A phenylalanine sits on a loop near the end of the target, a DUF2218 domain-containing protein from Hyphomicrobiales, beside helices rich in arginine, lysine and histidine. An 83-residue minibinder was modelled against this site. All structures and binding effects described here were computed, and experiments might show otherwise.

Target sequence: MPVSEARIQSEYAQRYVGQLCKHFQHKLPVEYRAGTPTATGHITFEFGSCDLVGEDEILTMRAVAETEDDLRRLEDVLARHLERFAFRDNPPIVWADAA

Starting binder sequence: DEELSPEAEEALYEALDPFFRALDLAEEGEDPEEFRRLFREFARRFRRLLRRGEATRAALRHVLRHVRRNPALRRAWEEAFGR

Structure prediction before any mutation:
């Protein structure tokens, strides 16, 4: 299965995990565990899923989908939504295929 | 940008959540009653932040950028905050 990962430097990493999870939990299955040093989340989309880890100053988003097209769609959805919350530091979001 | 206390920063993000949920509904073209409810919730919280000086310049610029780009948000903004 296609997999892509973004590793994002941000002092707000744990907050962004929570904000993304809180946003999507109103319409999608979400697991969220708040915490320091580590916050984690999992969001299930109809076309894929994403694991989220915020630890120290690194946010990791790991997207998984059945097709390359669905993977690119998932990357776009996740990046667009992170950018809405990340207005204070506007960190670059770069996806790299994994696995 | 201005540093906020942890409590004020949390309140800022709590206000932005219903704003961006309303944006999702506007982009989907669905559920106008929930859109209005979410935008009213945002407006109530954001107005409080503005009065307390707790809506940072970066946050206000960011909100207004989305308002200008989305007609439904623009109409709701004008109703809530004036012309």
């Amino acid at each position: 299965m296609p997999v892509s990962e973004a590793r994002i430097q941000s002092e707000y990493a744990q907050r962004y995990v929570g904000q993304l999870c809180k946003h999507f939990q109103h319409k999608l299955p979400v697991e969220y565990r708040a915490g320091t040093p580590t916050a984690t989340g999992h969001i299930t989309f109809e076309f894929g899923s994403c694991d989220l880890v915020g630890e120290d100053e690194i946010l990791t988003m790991r997207a998984v989908a059945e097709t390359e097209d669905d993977l690119r769609r998932l990357e776009d959805v996740l990046a667009r939504h992170l950018e809405r919350f990340a207005f204070r530091d506007n960190p670059p979001i770069v996806w790299a295929d994994a696995a | 940008d201005e540093e906020l206390s942890p409590e004020a920063e949390e309140a800022l993000y709590e206000a932005l959540d219903p704003f961006f949920r309303a944006l999702d509904l506007a982009e989907e073209g669905e559920d106008p009653e929930e859109f209005r409810r979410l935008f009213r919730e945002f407006a109530r919280r954001f107005r409080r932040l503005l009065r307390r000086g707790e809506a940072t310049r970066a946050a206000l610029r960011h909100v207004l950028r989305h308002v200008r780009r989305n007609p439904a948000l623009r109409r709701a903004w004008e109703e809530a905050f004036g012309r």

That phenylalanine, F87, lay against the binder's Y13 and L16 on helix 1 and A59 and H62 on helix 3. Along helix 1, the acidic E9, D24, E27 and E28 paired with the target's positive charges. Each step swapped binder residues in the running best, initially this starting design.

## Step 1: R21N+E28Y

With R21N+E28Y, computed binding went down. The binder's R21 had lain along the target's H26 and hydrogen-bonded to it, whereas the shorter asparagine only grazed the target's H23 and K27. Tyrosine at 28 gave up a salt bridge to K27 and found no lasting partner. Either loss could have mattered, and the starting design remained the running best.

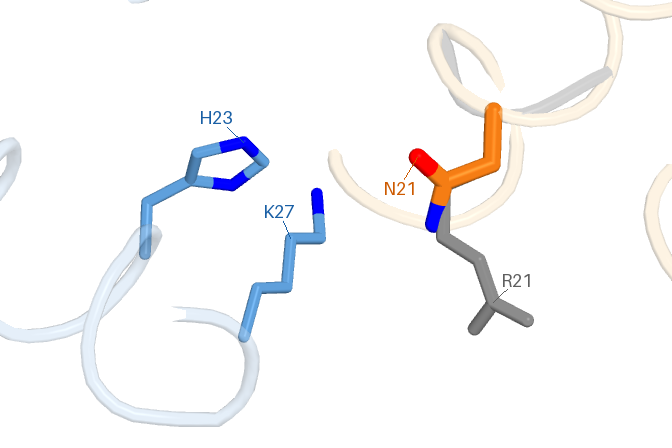
R21N near target H23 and K27, with the old binder overlaid on the new pose; in close-ups, old side chains are gray, new ones orange and target residues blue. In every panel, a dashed line is a polar contact in that particular model; the text follows the consensus of the predictions, so the two can differ.

## Step 2: F20L+D24S

F20L+D24S lowered computed binding and was discarded. The binder's F20 had rested against the target's R84, while D24 had hydrogen-bonded to the target's H23 and H81 and formed salt bridges with K27 and R84. Serine lacks the charge for that basic cluster, and leucine lacks a flat ring. The variant could not be placed reliably, so these explanations remained inferences.

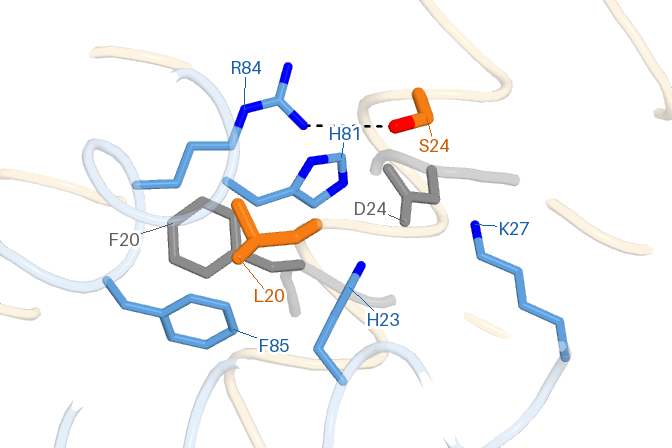
D24S and F20L with target H23, K27, H81, R84 and F85.

## Step 3: E14W+D24A

Computed binding fell with E14W+D24A, and neither swap was kept. On helix 1, E14 had only brushed the target's K22, but D24 had held a polar network that alanine's methyl group cannot supply. That loss was the likelier cause, although the uncertain pose left room for a cost from the bulky tryptophan.

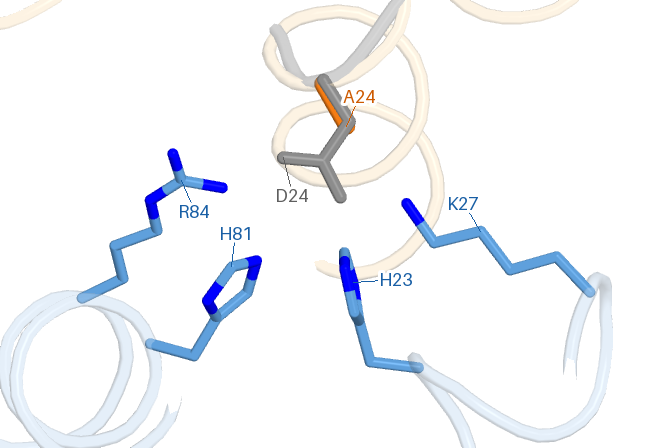
D24A, overlaid on the earlier pose, with target H23, K27, H81 and R84.

## Step 4: F20D+D24E+H62Y

F20D+D24E+H62Y sent computed binding sharply down and was rejected. Glutamate preserved the charge at binder position 24 but lengthened its reach, while aspartate removed the ring beside the target's R84. Tyrosine enlarged H62, which had touched target R84 and F87 and hydrogen-bonded to the R84 backbone. No dependable pose emerged, and the three effects could not be separated.

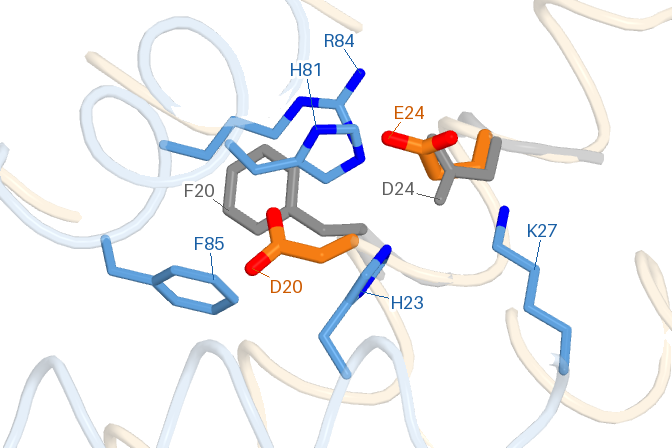
D24E and F20D, overlaid on the earlier pose, with target H23, K27, H81, R84 and F85.

## Step 5: E3D+R21A

E3D+R21A reduced computed binding, leaving the running best unchanged. The binder's loop residue E3 had made only a glancing contact with the target's R88. Alanine at 21 lost the packing and hydrogen bond with target H26, and a new salt bridge from binder D17 to target K22 did not compensate. As in step 1, a short side chain apparently could not reach H26.

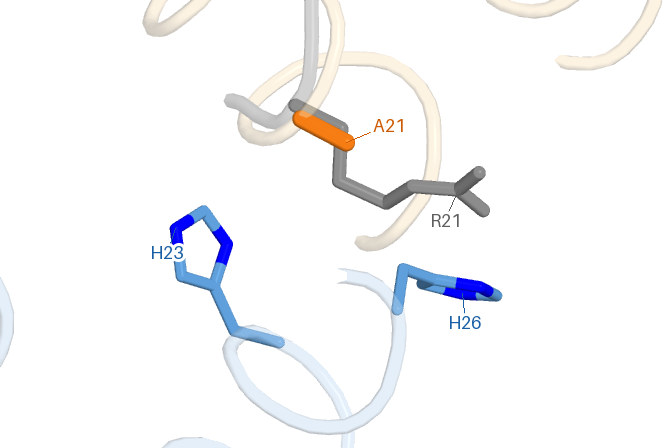
R21A with target H23 and H26.

## Step 6: D1S+A58K

Computed binding went up with D1S+A58K, which became the running best. On helix 3, A58 had scarcely reached the target's F87. Lysine, a long chain ending in a hydrogen-bond donor, lay against the target's R88 and bonded to its backbone. The binder's Y13 also gained a hydrogen bond to the backbone of target F85. Position 1 had no stable contact before or after, making lysine the likelier contributor.

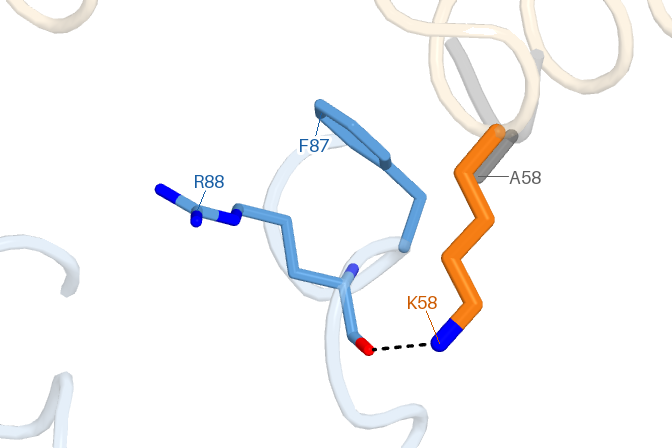
A58K with target F87 and R88.

## Step 7: E9L+F20E

After E9L+F20E, computed binding went down, so both swaps were dropped. Leucine at binder position 9 still touched the target's R15 and R88 but could not form E9's salt bridges to them. Glutamate at 20 made a salt bridge with target R84, yet binder E27 lost its own, and binder Y13 lost its hold on target F85 and F87. The new charge may simply have competed for an arginine that already had partners.

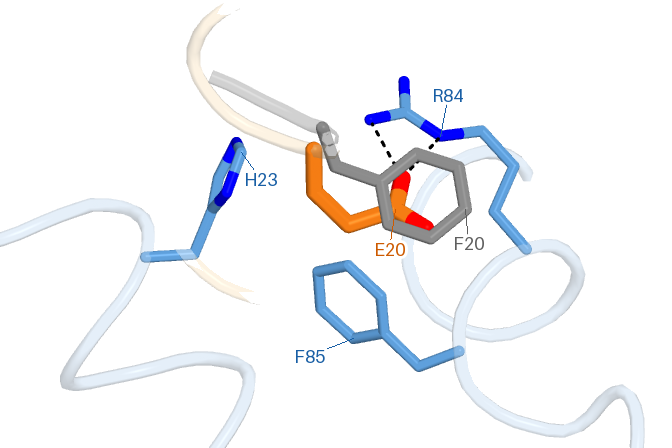
F20E with target H23, R84 and F85.

## Step 8: S1D+K58A+R65K

S1D+K58A+R65K brought computed binding down and was not retained. It reversed step 6 and added a conservative swap at a helix 3 position with no consistent target contact. The binder lost both K58's grip on target R88 and Y13's bond to the target's F85 backbone. This supported a role for lysine, though position 1 had again changed with it.

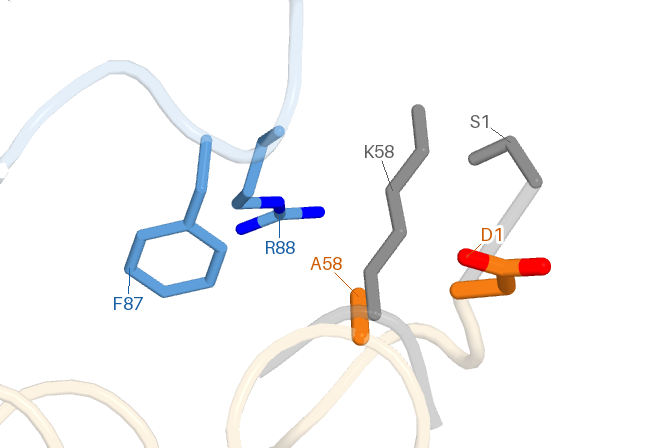
K58A and S1D with target F87 and R88.

## Step 9: F20D+R21E

Computed binding dropped steeply with F20D+R21E, and the step 6 design stayed in place. Two acids on helix 1 replaced the ring that had met target R84 and the arginine that had met target H26. The pose was unreliable, but the result suggested that extra negative charge could not replace side-chain fit, even on a basic surface.

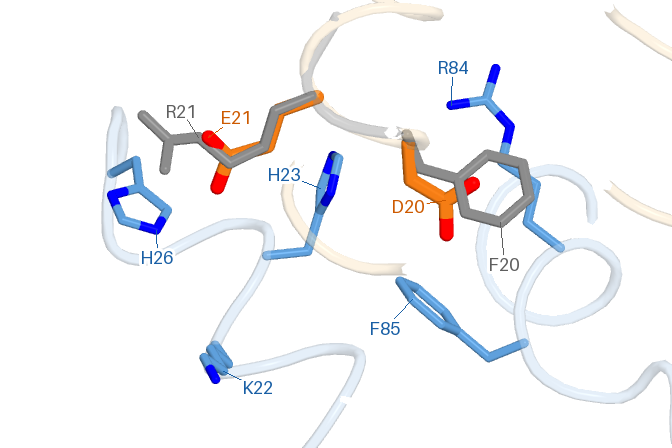
F20D and R21E, overlaid on the earlier pose, with target K22, H23, H26, R84 and F85.

## Step 10: L16I+E27N+K58R

L16I+E27N+K58R cut computed binding heavily and was set aside. Isoleucine at binder position 16 still touched target F87. Arginine at 58 lay against target F87 and R88, with its hydrogen bond shifted to the F87 backbone. The neutral N27 lost the salt bridge to target R84, and the binder's nearby R21, L23 and D24 also lost contacts. Loosening at this end of helix 1 was a plausible cause.

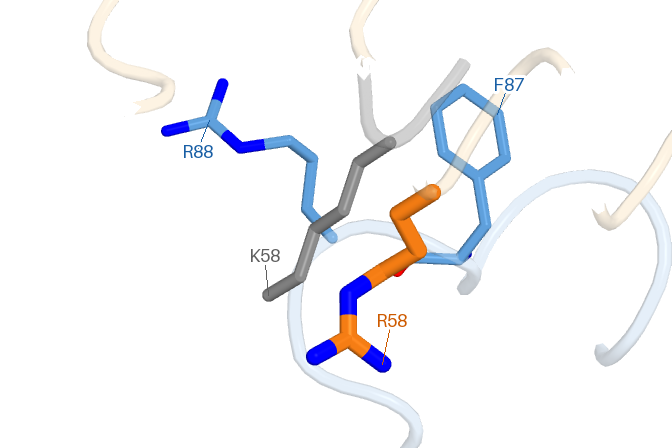
K58R with target F87 and R88.

## Step 11: D24Q+A59P+H62Y

With D24Q+A59P+H62Y, computed binding fell a long way, and none of the swaps survived. Glutamine removed the binder's charge facing target K27 and R84. Proline, which tends to disrupt helices, and the larger tyrosine replaced two helix 3 residues that had touched target F87. Any of these could have done harm, and the complex was too uncertain to show which.

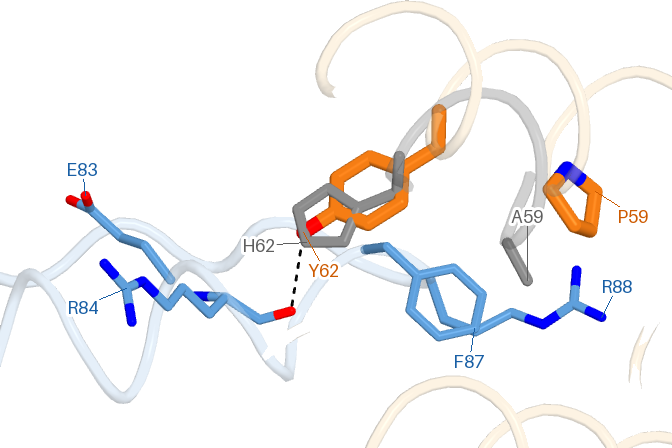
H62Y and A59P with target E83, R84, F87 and R88.

## Step 12: E14D+L50R+H62T

E14D+L50R+H62T raised computed binding and gave a new running best. The binder's D14 formed a salt bridge with target K22, which E14 had only skimmed. The compact T62 kept contact with target F87 while releasing R84, and loop position 50 stayed clear of the target. Elsewhere, binder F20 reached target F85 and binder E27 paired with target R80, though Y13 lost its backbone hydrogen bond. No single swap could be credited.

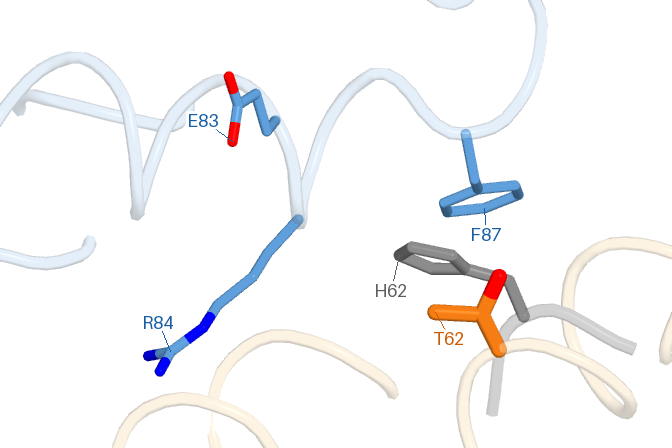
H62T with target E83, R84 and F87.

## Step 13: E10Q+E78R

Computed binding stayed about level with E10Q+E78R, so the pair was not adopted. On helix 1, glutamine exchanged E10's salt bridge with target R15 for a hydrogen bond, suggesting that a neutral polar group could serve there. Position 78, on helix 4, had no regular target partner in either form.

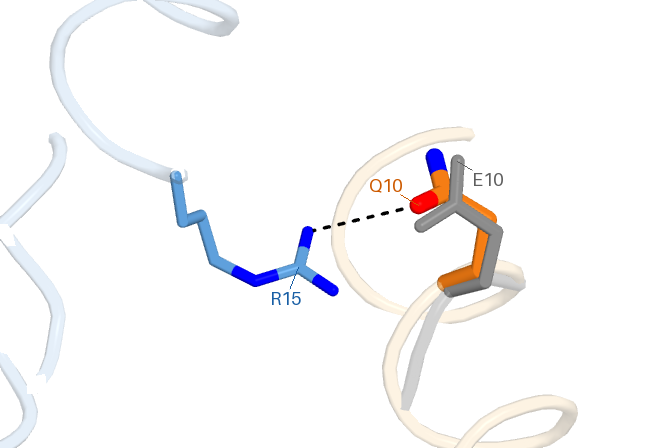
E10Q with target R15.

## Step 14: Y13F+L23K+T62S

Y13F+L23K+T62S produced a large fall in computed binding and was discarded. The binder's Y13, set against target R15 and Q19, lost its hydroxyl, and T62, against target F87, lost a methyl group. Lysine replaced the leucine touching target R84, potentially bringing like charges together. Without a trustworthy pose, each remained only a possible cause.

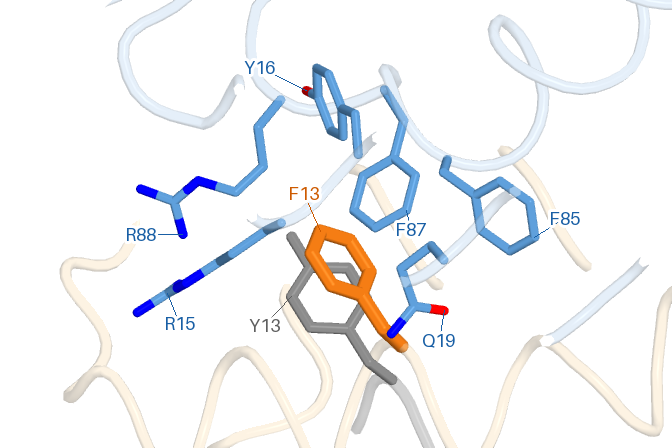
Y13F with target R15, Y16, Q19, F85, F87 and R88.

## Step 15: E7A+D31G

Computed binding rose with E7A+D31G, and this variant became the running best. Neither binder position held a contact with the target before or after, so contacts did not explain the gain. Alanine favors helices such as helix 1, and glycine can ease a turn like the one following it, so an effect on the binder's own shape was possible.

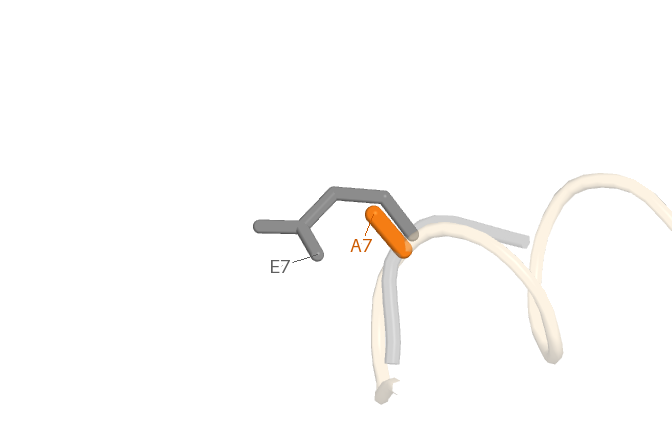
E7A, with no target residue close enough to be drawn.

## Step 16: E10Q+E54D+E78R

E10Q+E54D+E78R moved computed binding up and was carried forward. The binder's Q10 hydrogen-bonded to target R15, which E10 had by now only grazed, while positions 54 and 78 made no lasting contacts. Binder L12 reached target F87, Y13 regained its bond to the target's F85 backbone, and D17 paired with target K22. The binder's T62 and H66 lost touch with target F87 and R84, respectively. Since two of these swaps had made little difference in step 13, the gain may have depended on E54D or the changed background.

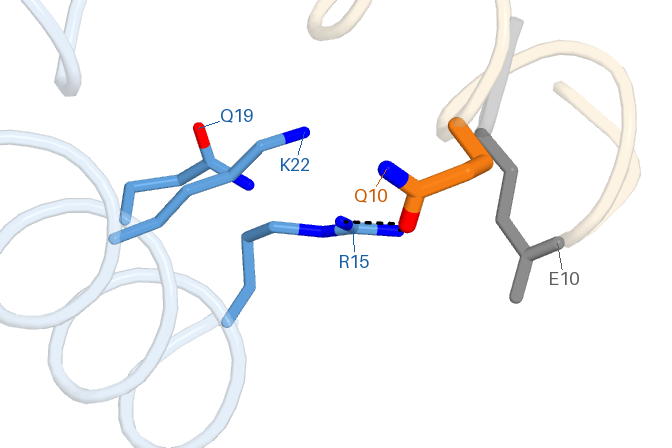
E10Q with target R15, Q19 and K22.

## Step 17: F20R+A59W

Computed binding went far down with F20R+A59W, and the running best stood. Arginine put a positive charge where the binder's ring had met target R84 and F85. Tryptophan added great bulk where a small alanine had fitted against target F87. Repulsion and crowding were reasonable explanations, though the variant's placement was doubtful.

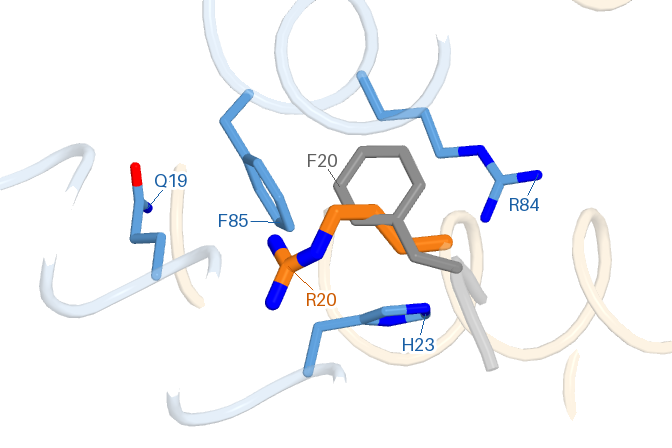
F20R with target Q19, H23, R84 and F85.

## Step 18: E9H+Y13K+L23I

E9H+Y13K+L23I lowered computed binding substantially and was rejected. Histidine removed the binder acid that had bridged target R15 and R88. Lysine replaced a tyrosine nestled among target R15, Q19, F85 and F87, and isoleucine reshaped the contact with target R84. No clear pose resulted, but losing the acid and ring probably outweighed the milder swap.

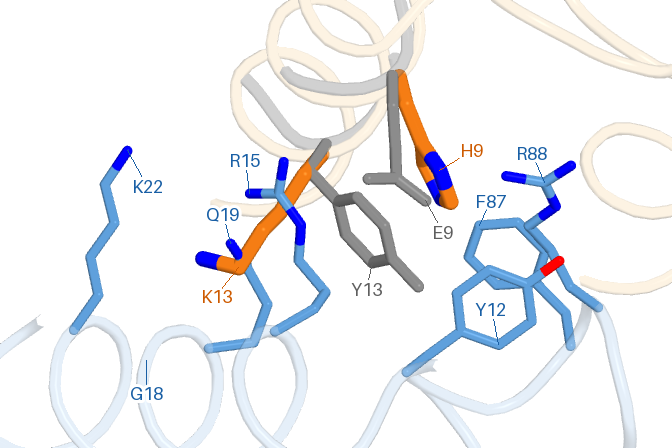
Y13K and E9H, overlaid on the earlier pose, with target Y12, R15, G18, Q19, K22, F87 and R88.

## The resulting design

The best design overall came from step 16 and carried D1S+E7A+Q10 in place of three original acids near the start of the chain, together with E14D+D31G+L50R+E54D+A58K+H62T+E78R. Its computed binding was far above that of the starting design, and its interface was predicted with confidence.

Final binder sequence: SEELSPAAEQALYDALDPFFRALDLAEEGEGPEEFRRLFREFARRFRRLRRRGDATRKALRTVLRHVRRNPALRRAWREAFGR

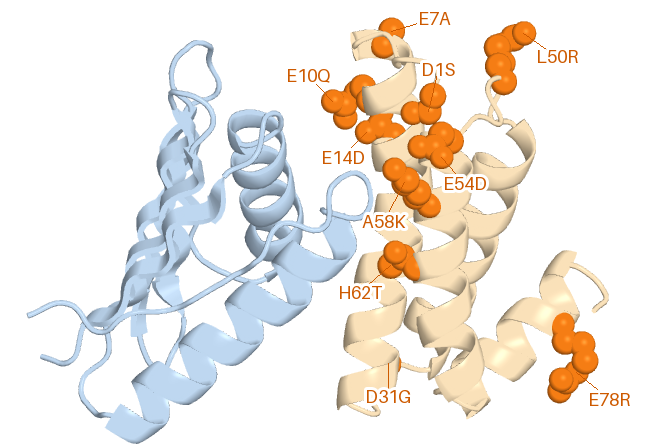
The final complex, with the target pale blue, the binder pale orange and side chains that differ from the start as orange spheres.

## What the target wants

The predictions favored a nonpolar seat for the target's F87 and F85, built from the binder's L12, Y13, L16, F20 and small A59. Around it, they favored well-placed acids: binder E9 for target R15 and R88, D14 and D17 for K22, D24 for the cluster of H23, K27, H81 and R84, E27 for R80 and R84, and E28 for K27. Long binder side chains suited the edges, with R21 reaching target H26 and K58 reaching the target's R88 backbone, while the polar Q10 met target R15.

The predictions argued against replacing binder F20 or D24, shortening R21, neutralizing E9 or E27, and altering Y13. Positive charge at 23, proline or bulk at 59, and tyrosine at 62 also appeared only in variants with weaker computed binding. Because every step combined swaps, these preferences were inferred, with the firmest support at positions 20 and 24, where varied replacements repeatedly accompanied a decline.